Designing a nanobody against a Devosia DUF1737 protein

The site posed a problem of mixed chemistry. It combined helices, strands and loops, with lysines and an arginine among acidic and neutral residues. A binder had to pack against these side chains while accommodating charges of both signs.

The target was a DUF1737 domain-containing protein from Devosia: MLIYRFLTGEDDVSFCHKVTKALSEGWALHGSPSYAFDAATQKMKCGQAVTRMAKDQPYDPDKKLVDF

The starting nanobody was: EVQLQASGGGLVQAGGSLRLSCAASGRTSDLLYMAWFRQAPGKEREFVTAINGYTDSTSYTDSVKGRFTISRDNAKNTVYLEMNSLKPEDTAVYYCATVTLDGPDNPYPPGNFEYWGQGTQVTVSS

The two are predicted to dock like this:
Amino acid sequence: MLIYRFLTGEDDVSFCHKVTKALSEGWALHGSPSYAFDAATQKMKCGQAVTRMAKDQPYDPDKKLVDF
Amino acid sequence: EVQLQASGGGLVQAGGSLRLSCAASGRTSDLLYMAWFRQAPGKEREFVTAINGYTDSTSYTDSVKGRFTISRDNAKNTVYLEMNSLKPEDTAVYYCATVTLDGPDNPYPPGNFEYWGQGTQVTVSS
Repeated sequence: MLIYRFLTGEDDVSFCHKVTKALSEGWALHGSPSYAFDAATQKMKCGQAVTRMAKDQPYDPDKKLVDF
Repeated sequence: EVQLQASGGGLVQAGGSLRLSCAASGRTSDLLYMAWFRQAPGKEREFVTAINGYTDSTSYTDSVKGRFTISRDNAKNTVYLEMNSLKPEDTAVYYCATVTLDGPDNPYPPGNFEYWGQGTQVTVSS
């Protein structure tokens, strides 16, 4: 089964670490990154969709997506 | 798994100071935010402060700015909360919490934090 995550973070190196860790664990980039101004915080926010193939199993909404 | 141990609470007079500690153990190589929350009797748990483990950037709720300081010791995976000019309104159970690179990075809602310590009581008498 295909598992989806939308990784988000601030425009700093910690977002790069978040994405790189996911890639190192078998997640693949899906589509272009997102970059948007958050007026409430006055900061730029980053997003990146990633996907990973997991073994077929029942969908469990209480299970962390990294643990599928 | 990450385990968090909060300590350093106690009873102090108004205007006094305390230092809280939160030690992290277990899988600690990818902690993104470490944060302090507090819960006063009859109130919801609220955000106090957080530190970004990659940039050392800090954020504070308005009511503690200038009085509280968050810091950390990388070598021990420990964060501290220096609390100065304490007020009776600061009376609460203080909780430390963390989120990893696998989790959400918004530090404000408690639901975005993956691991929580047990609380430590801070009581400020007038």

Numbering runs sequentially along each chain, not by an antibody scheme. All structures and binding outcomes were computed, and none was measured. Each mutant was compared with the baseline, the best design up to then, and its mutations were kept only if it became the new baseline.

With Y54D, D102F and Y115W, the nanobody's predicted hold on the target loosened greatly, and no reliable pose emerged. In the starting design, Y54 in CDR2 lay against target S14 and H17. In CDR3, D102 formed a salt bridge with target K21 and Y115 hydrogen-bonded to target K64. Losing either the ring or the charge could have been costly, but the effects could not be separated.

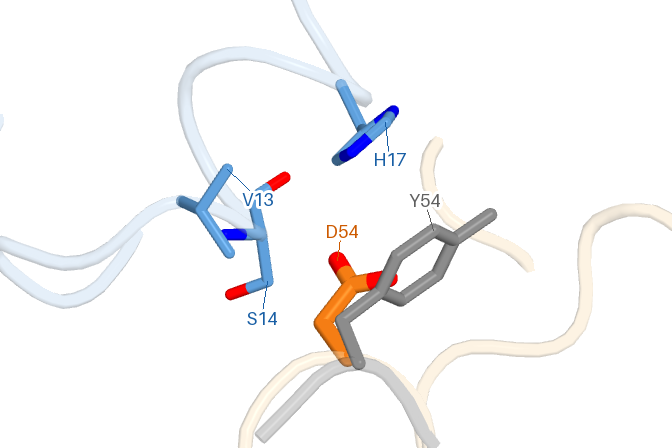
Y54D laid onto the starting pose near target V13, S14 and H17, with the old side chain gray, the new one orange and target residues blue. Throughout, dashed lines are the polar contacts of just the one model drawn; the text goes by what most predictions agree on, which may be fewer bonds.

The binder bearing S57K was predicted to engage the target more tightly and became the baseline. The CDR2 serine had made no lasting contact, whereas the lysine formed salt bridges with target E10 and D12, probably because it supplied both reach and complementary charge. In CDR3, D105 also gained a salt bridge with target K45.

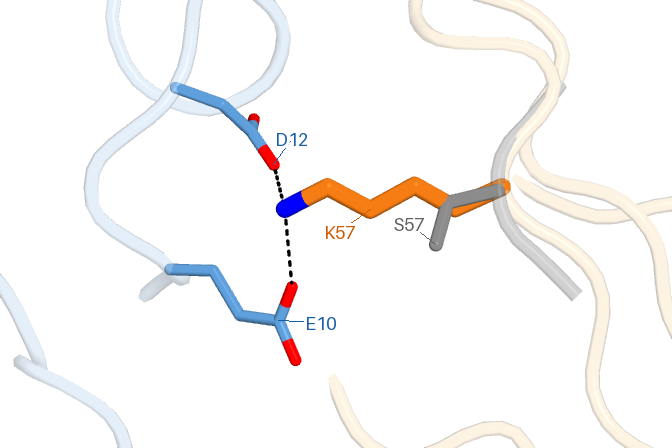
S57K with target E10 and D12.

The expectation for N52L was much weaker binding, with no dependable pose. N52 in CDR2 had hydrogen-bonded to target S14. Leucine is similar in size but cannot make that bond, suggesting that the polar amide mattered.

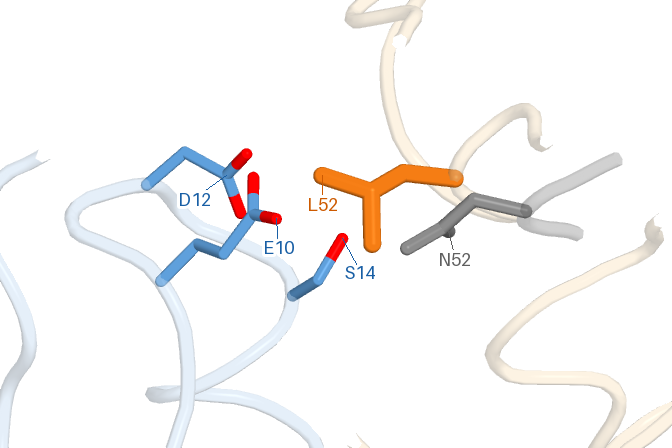
N52L with target E10, D12 and S14.

Against the baseline, the Y54L, T55V, G103A mutant lost on predicted affinity. L54 still packed against target S14 and H17, and V55 added target V13 to the threonine's contact with D12. In CDR3, however, G103's backbone hydrogen bond to target K18 gave way to a glancing contact. D105 lost its contacts with target G9 and K45, although Y115 regained its bond to target K64. The added methyl may have disturbed CDR3, but it was never tested alone.

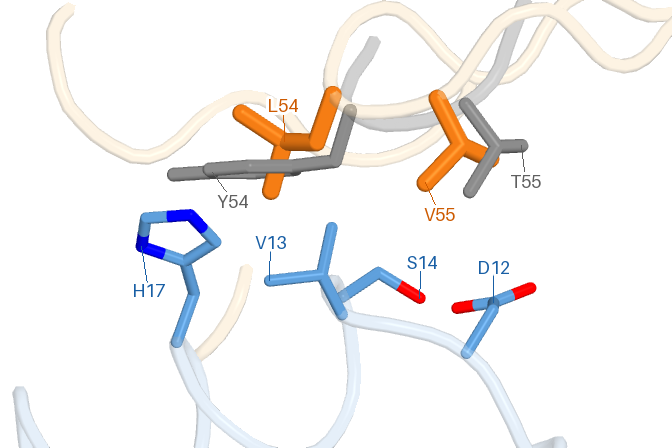
Y54L and T55V with target D12, V13, S14 and H17.

The CDR1 mutant carrying D30E and L32Y was judged worse in modelled binding. E30 kept the aspartate's packing and salt bridge with target K21, but brought its charge near target E25. Y32 packed against target S14 and K18, which leucine had only grazed, while D105 lost its bridge to target K45.

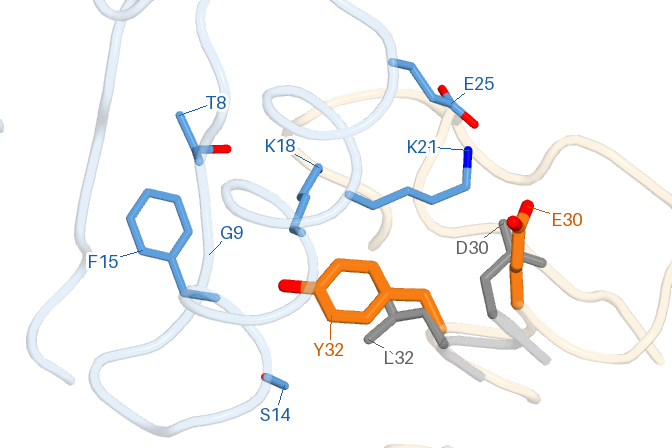
L32Y and D30E with target T8, G9, S14, F15, K18, K21 and E25.

With N52E, D102E and D105P together, estimated affinity fell far below the baseline's, and the binder could not be placed reliably. The mutations altered N52, the partner of target S14, lengthened the acid paired with target K21, and removed the carboxylate that served target T8 and K45. Proline also constrains the backbone, so several explanations were possible.

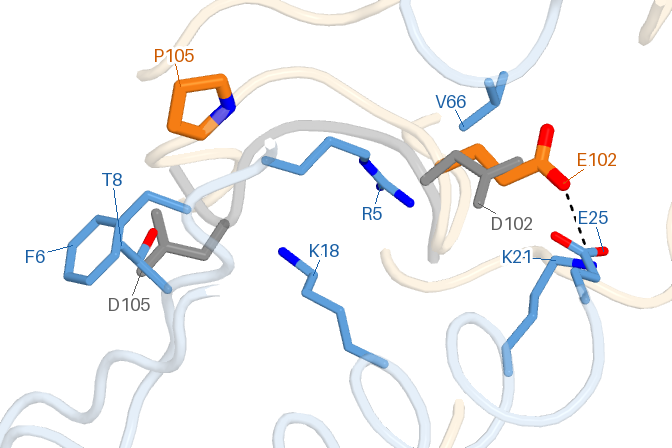
D102E and D105P with target R5, F6, T8, K18, K21, E25 and V66.

With L32Y alone, the predicted hold loosened. The ring again filled out the contact with target S14 and K18, and D105 again lost target K45. The tyrosine was therefore sufficient for a setback in this background, perhaps because its packing came at the expense of that salt bridge.

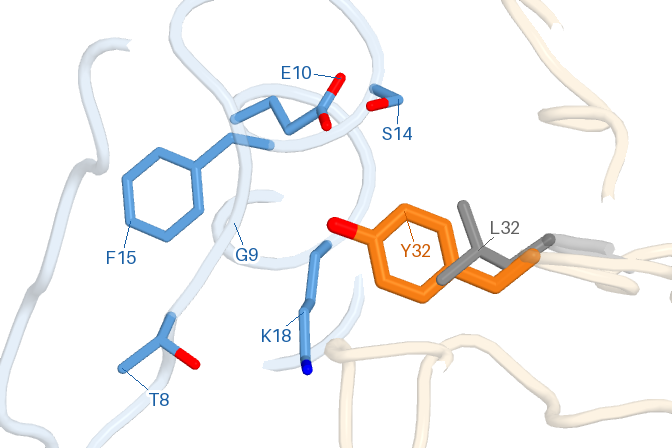
L32Y with target T8, G9, E10, S14, F15 and K18.

The binder bearing L101M was computed to engage less tightly. Like leucine, methionine at this CDR3 position packed against target H17, K18 and K21. Elsewhere, Y33 gained a hydrogen bond to target E10 and R27 no longer lay close to the like-charged target K21, but the bridge from D105 to target K45 disappeared. Branched leucine may have seated the loop better than flexible methionine.

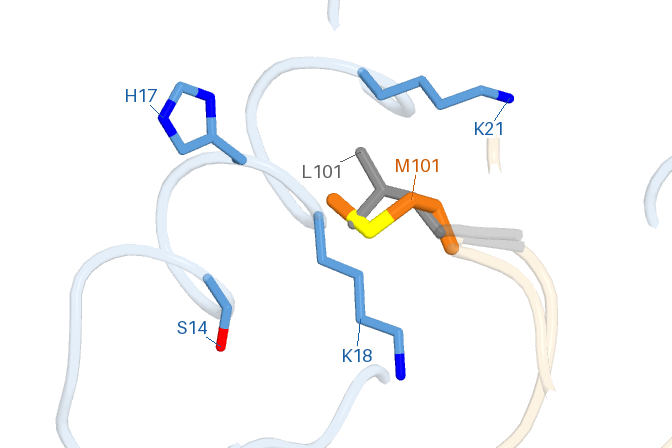
L101M with target S14, H17, K18 and K21.

The prediction for D102Y was weaker binding. Tyrosine replaced an unfavorable approach to target E25 with a hydrogen bond and packing, kept contact with target V66, and made a backbone hydrogen bond to target R5. But the salt bridge with target K21 was gone, as was D30's packing against that lysine. The charge pair was apparently worth more than the new contacts.

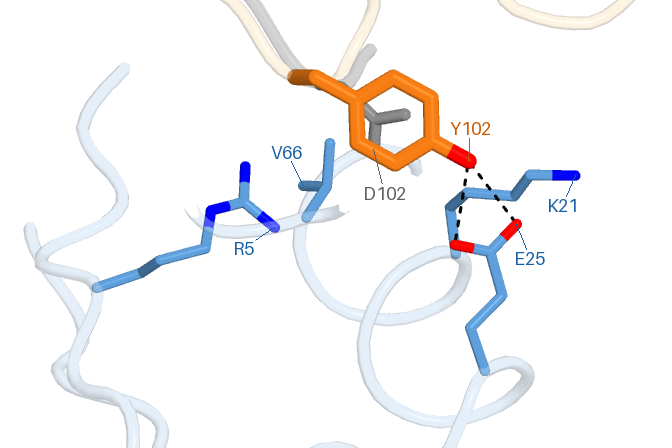
D102Y with target R5, K21, E25 and V66.

The T55L, L101Q mutant lost heavily on predicted affinity and had no trustworthy pose. T55 had rested against target D12, and L101 against target H17, K18 and K21. Either extra bulk beside the aspartate or a polar amide against the helix could have been responsible.

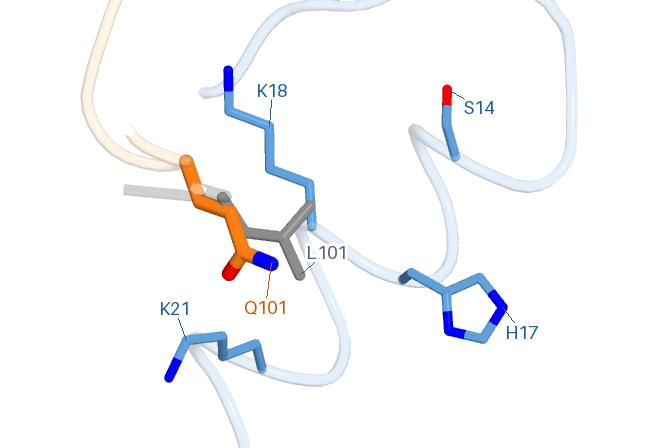
L101Q with target S14, H17, K18 and K21.

Modelled binding for L32V with L101E was judged far worse, again without a reliable pose. L32 had made little contact with the target, so I suspected the glutamate more, though it was not isolated. An acid might seem suited to target K18 and K21, but leucine had probably been using their hydrocarbon stems.

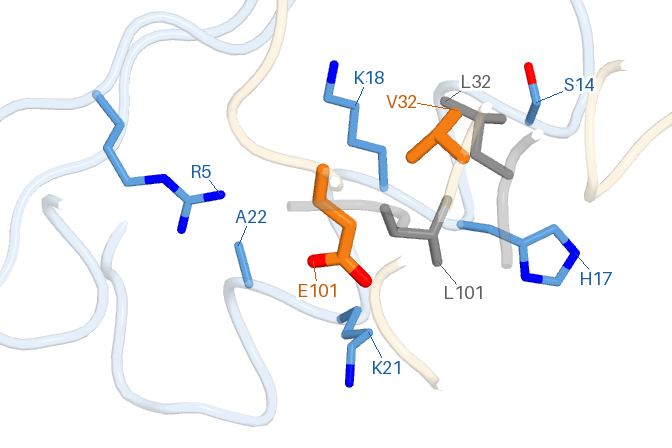
L101E and L32V with target R5, S14, H17, K18, K21 and A22.

The D30Q, Y54L, D102Y mutant's affinity was estimated to be far lower, and its placement was uncertain. It neutralized both acids paired with target K21 and removed the ring against target S14 and H17. Y54L and D102Y had each appeared in mutants that retained a pose, so the damage may have been cumulative or owed much to D30Q.

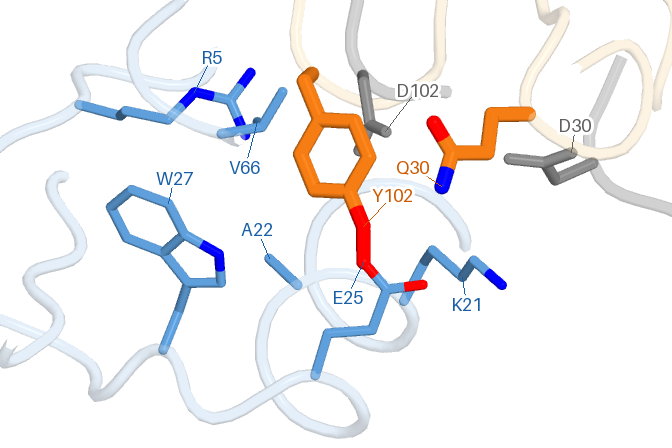
D102Y and D30Q with target R5, K21, A22, E25, W27 and V66.

With L101S, the predicted hold loosened drastically, leaving no dependable pose. Serine is too small and polar to replace leucine's packing against target H17, K18 and K21. Together with the milder loss for methionine, this argued that the position needed hydrophobic bulk.

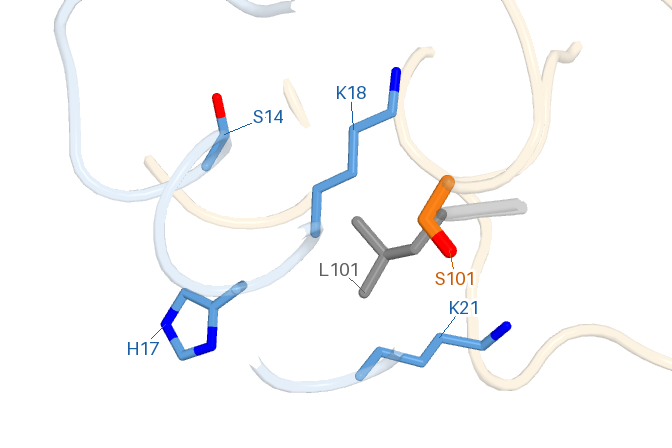
L101S with target S14, H17, K18 and K21.

The binder bearing R27Q and Y54N was expected to engage far less tightly and could not be positioned reliably. Removing the CDR1 arginine should have relieved repulsion from target K21. Suspicion therefore fell on the loss of Y54's packing against target S14 and H17, consistent with Y54D, although neither was tested alone.

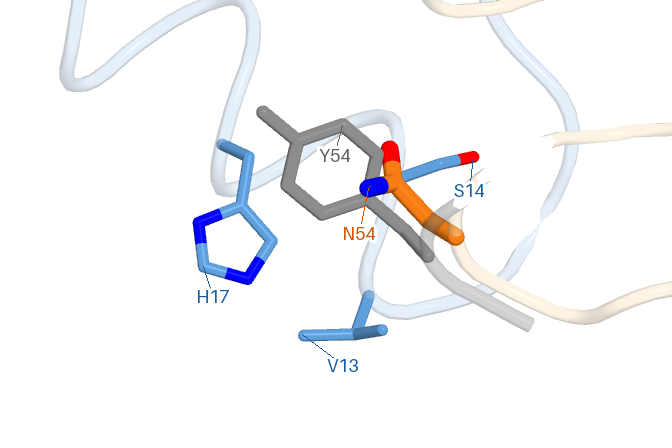
Y54N with target V13, S14 and H17.

The prediction for D30E, L32Y and G53L together was stronger binding, and this mutant became the baseline. As before, E30 paired with target K21 while approaching E25, and Y32 packed against target S14 and K18. This time the bridge from D105 to target K45 survived, and R27 was no longer close to target K21. Only G53L distinguished it from the earlier CDR1 double mutant, so that mutation made the difference in this background. Yet neither glycine nor leucine at this CDR2 position made steady target contact. An effect on loop shape was plausible, but the contacts did not explain the gain.

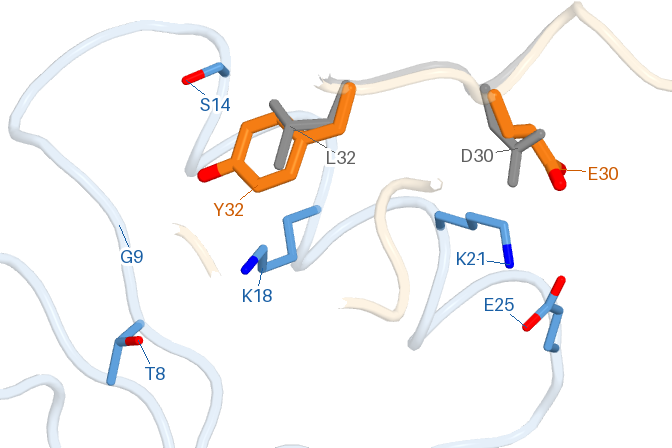
D30E and L32Y with target T8, G9, S14, K18, K21 and E25.

Against that baseline, the E30D, Y33F mutant won on predicted affinity and replaced it. Restoring the shorter aspartate preserved the packing and salt bridge with target K21 while ending the close approach to target E25. Y33 in CDR1 had only brushed target E10, and F33 made no steady contact. Reduced repulsion was a reasonable explanation, but the two mutations were not separated.

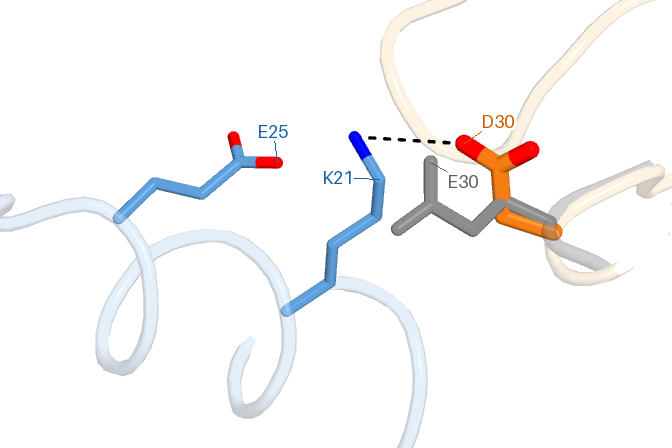
E30D with target K21 and E25.

This was the best design overall, carrying L32Y, Y33F, G53L and S57K. It had a confidently modelled interface and was predicted to bind far better than the starting nanobody.

Its sequence was: EVQLQASGGGLVQAGGSLRLSCAASGRTSDLYFMAWFRQAPGKEREFVTAINLYTDKTSYTDSVKGRFTISRDNAKNTVYLEMNSLKPEDTAVYYCATVTLDGPDNPYPPGNFEYWGQGTQVTVSS

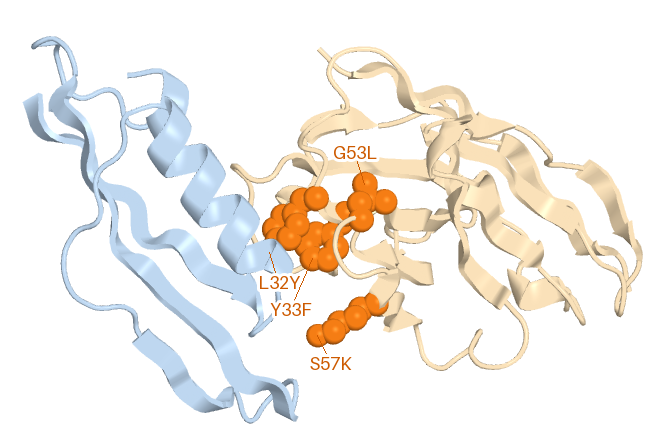
The final complex, with the target pale blue, the binder pale orange and side chains that differ from the start as orange spheres.

For this target, the predictions favored leucine at binder position 101 against target H17, K18 and K21, with aspartates at 30 and 102 pairing with K21, the latter also with target R5. In CDR2 they favored a hydrogen-bonding asparagine at 52 for target S14, tyrosine at 54 against S14 and H17, and lysine at 57 for target E10 and D12. T55, G103 and E114 completed the interface at target D12, K18 and K64. The salt bridge from binder D105 to target K45 looked worth protecting, since several weaker mutants lost it, and tyrosine at 32 was favored only in designs that also had leucine at 53. The predictions argued against small or polar replacements at 101, a hydrophobe at 52 and loss of the acid at 102, and more tentatively against giving up the ring at 54 or extending an acid toward target E25.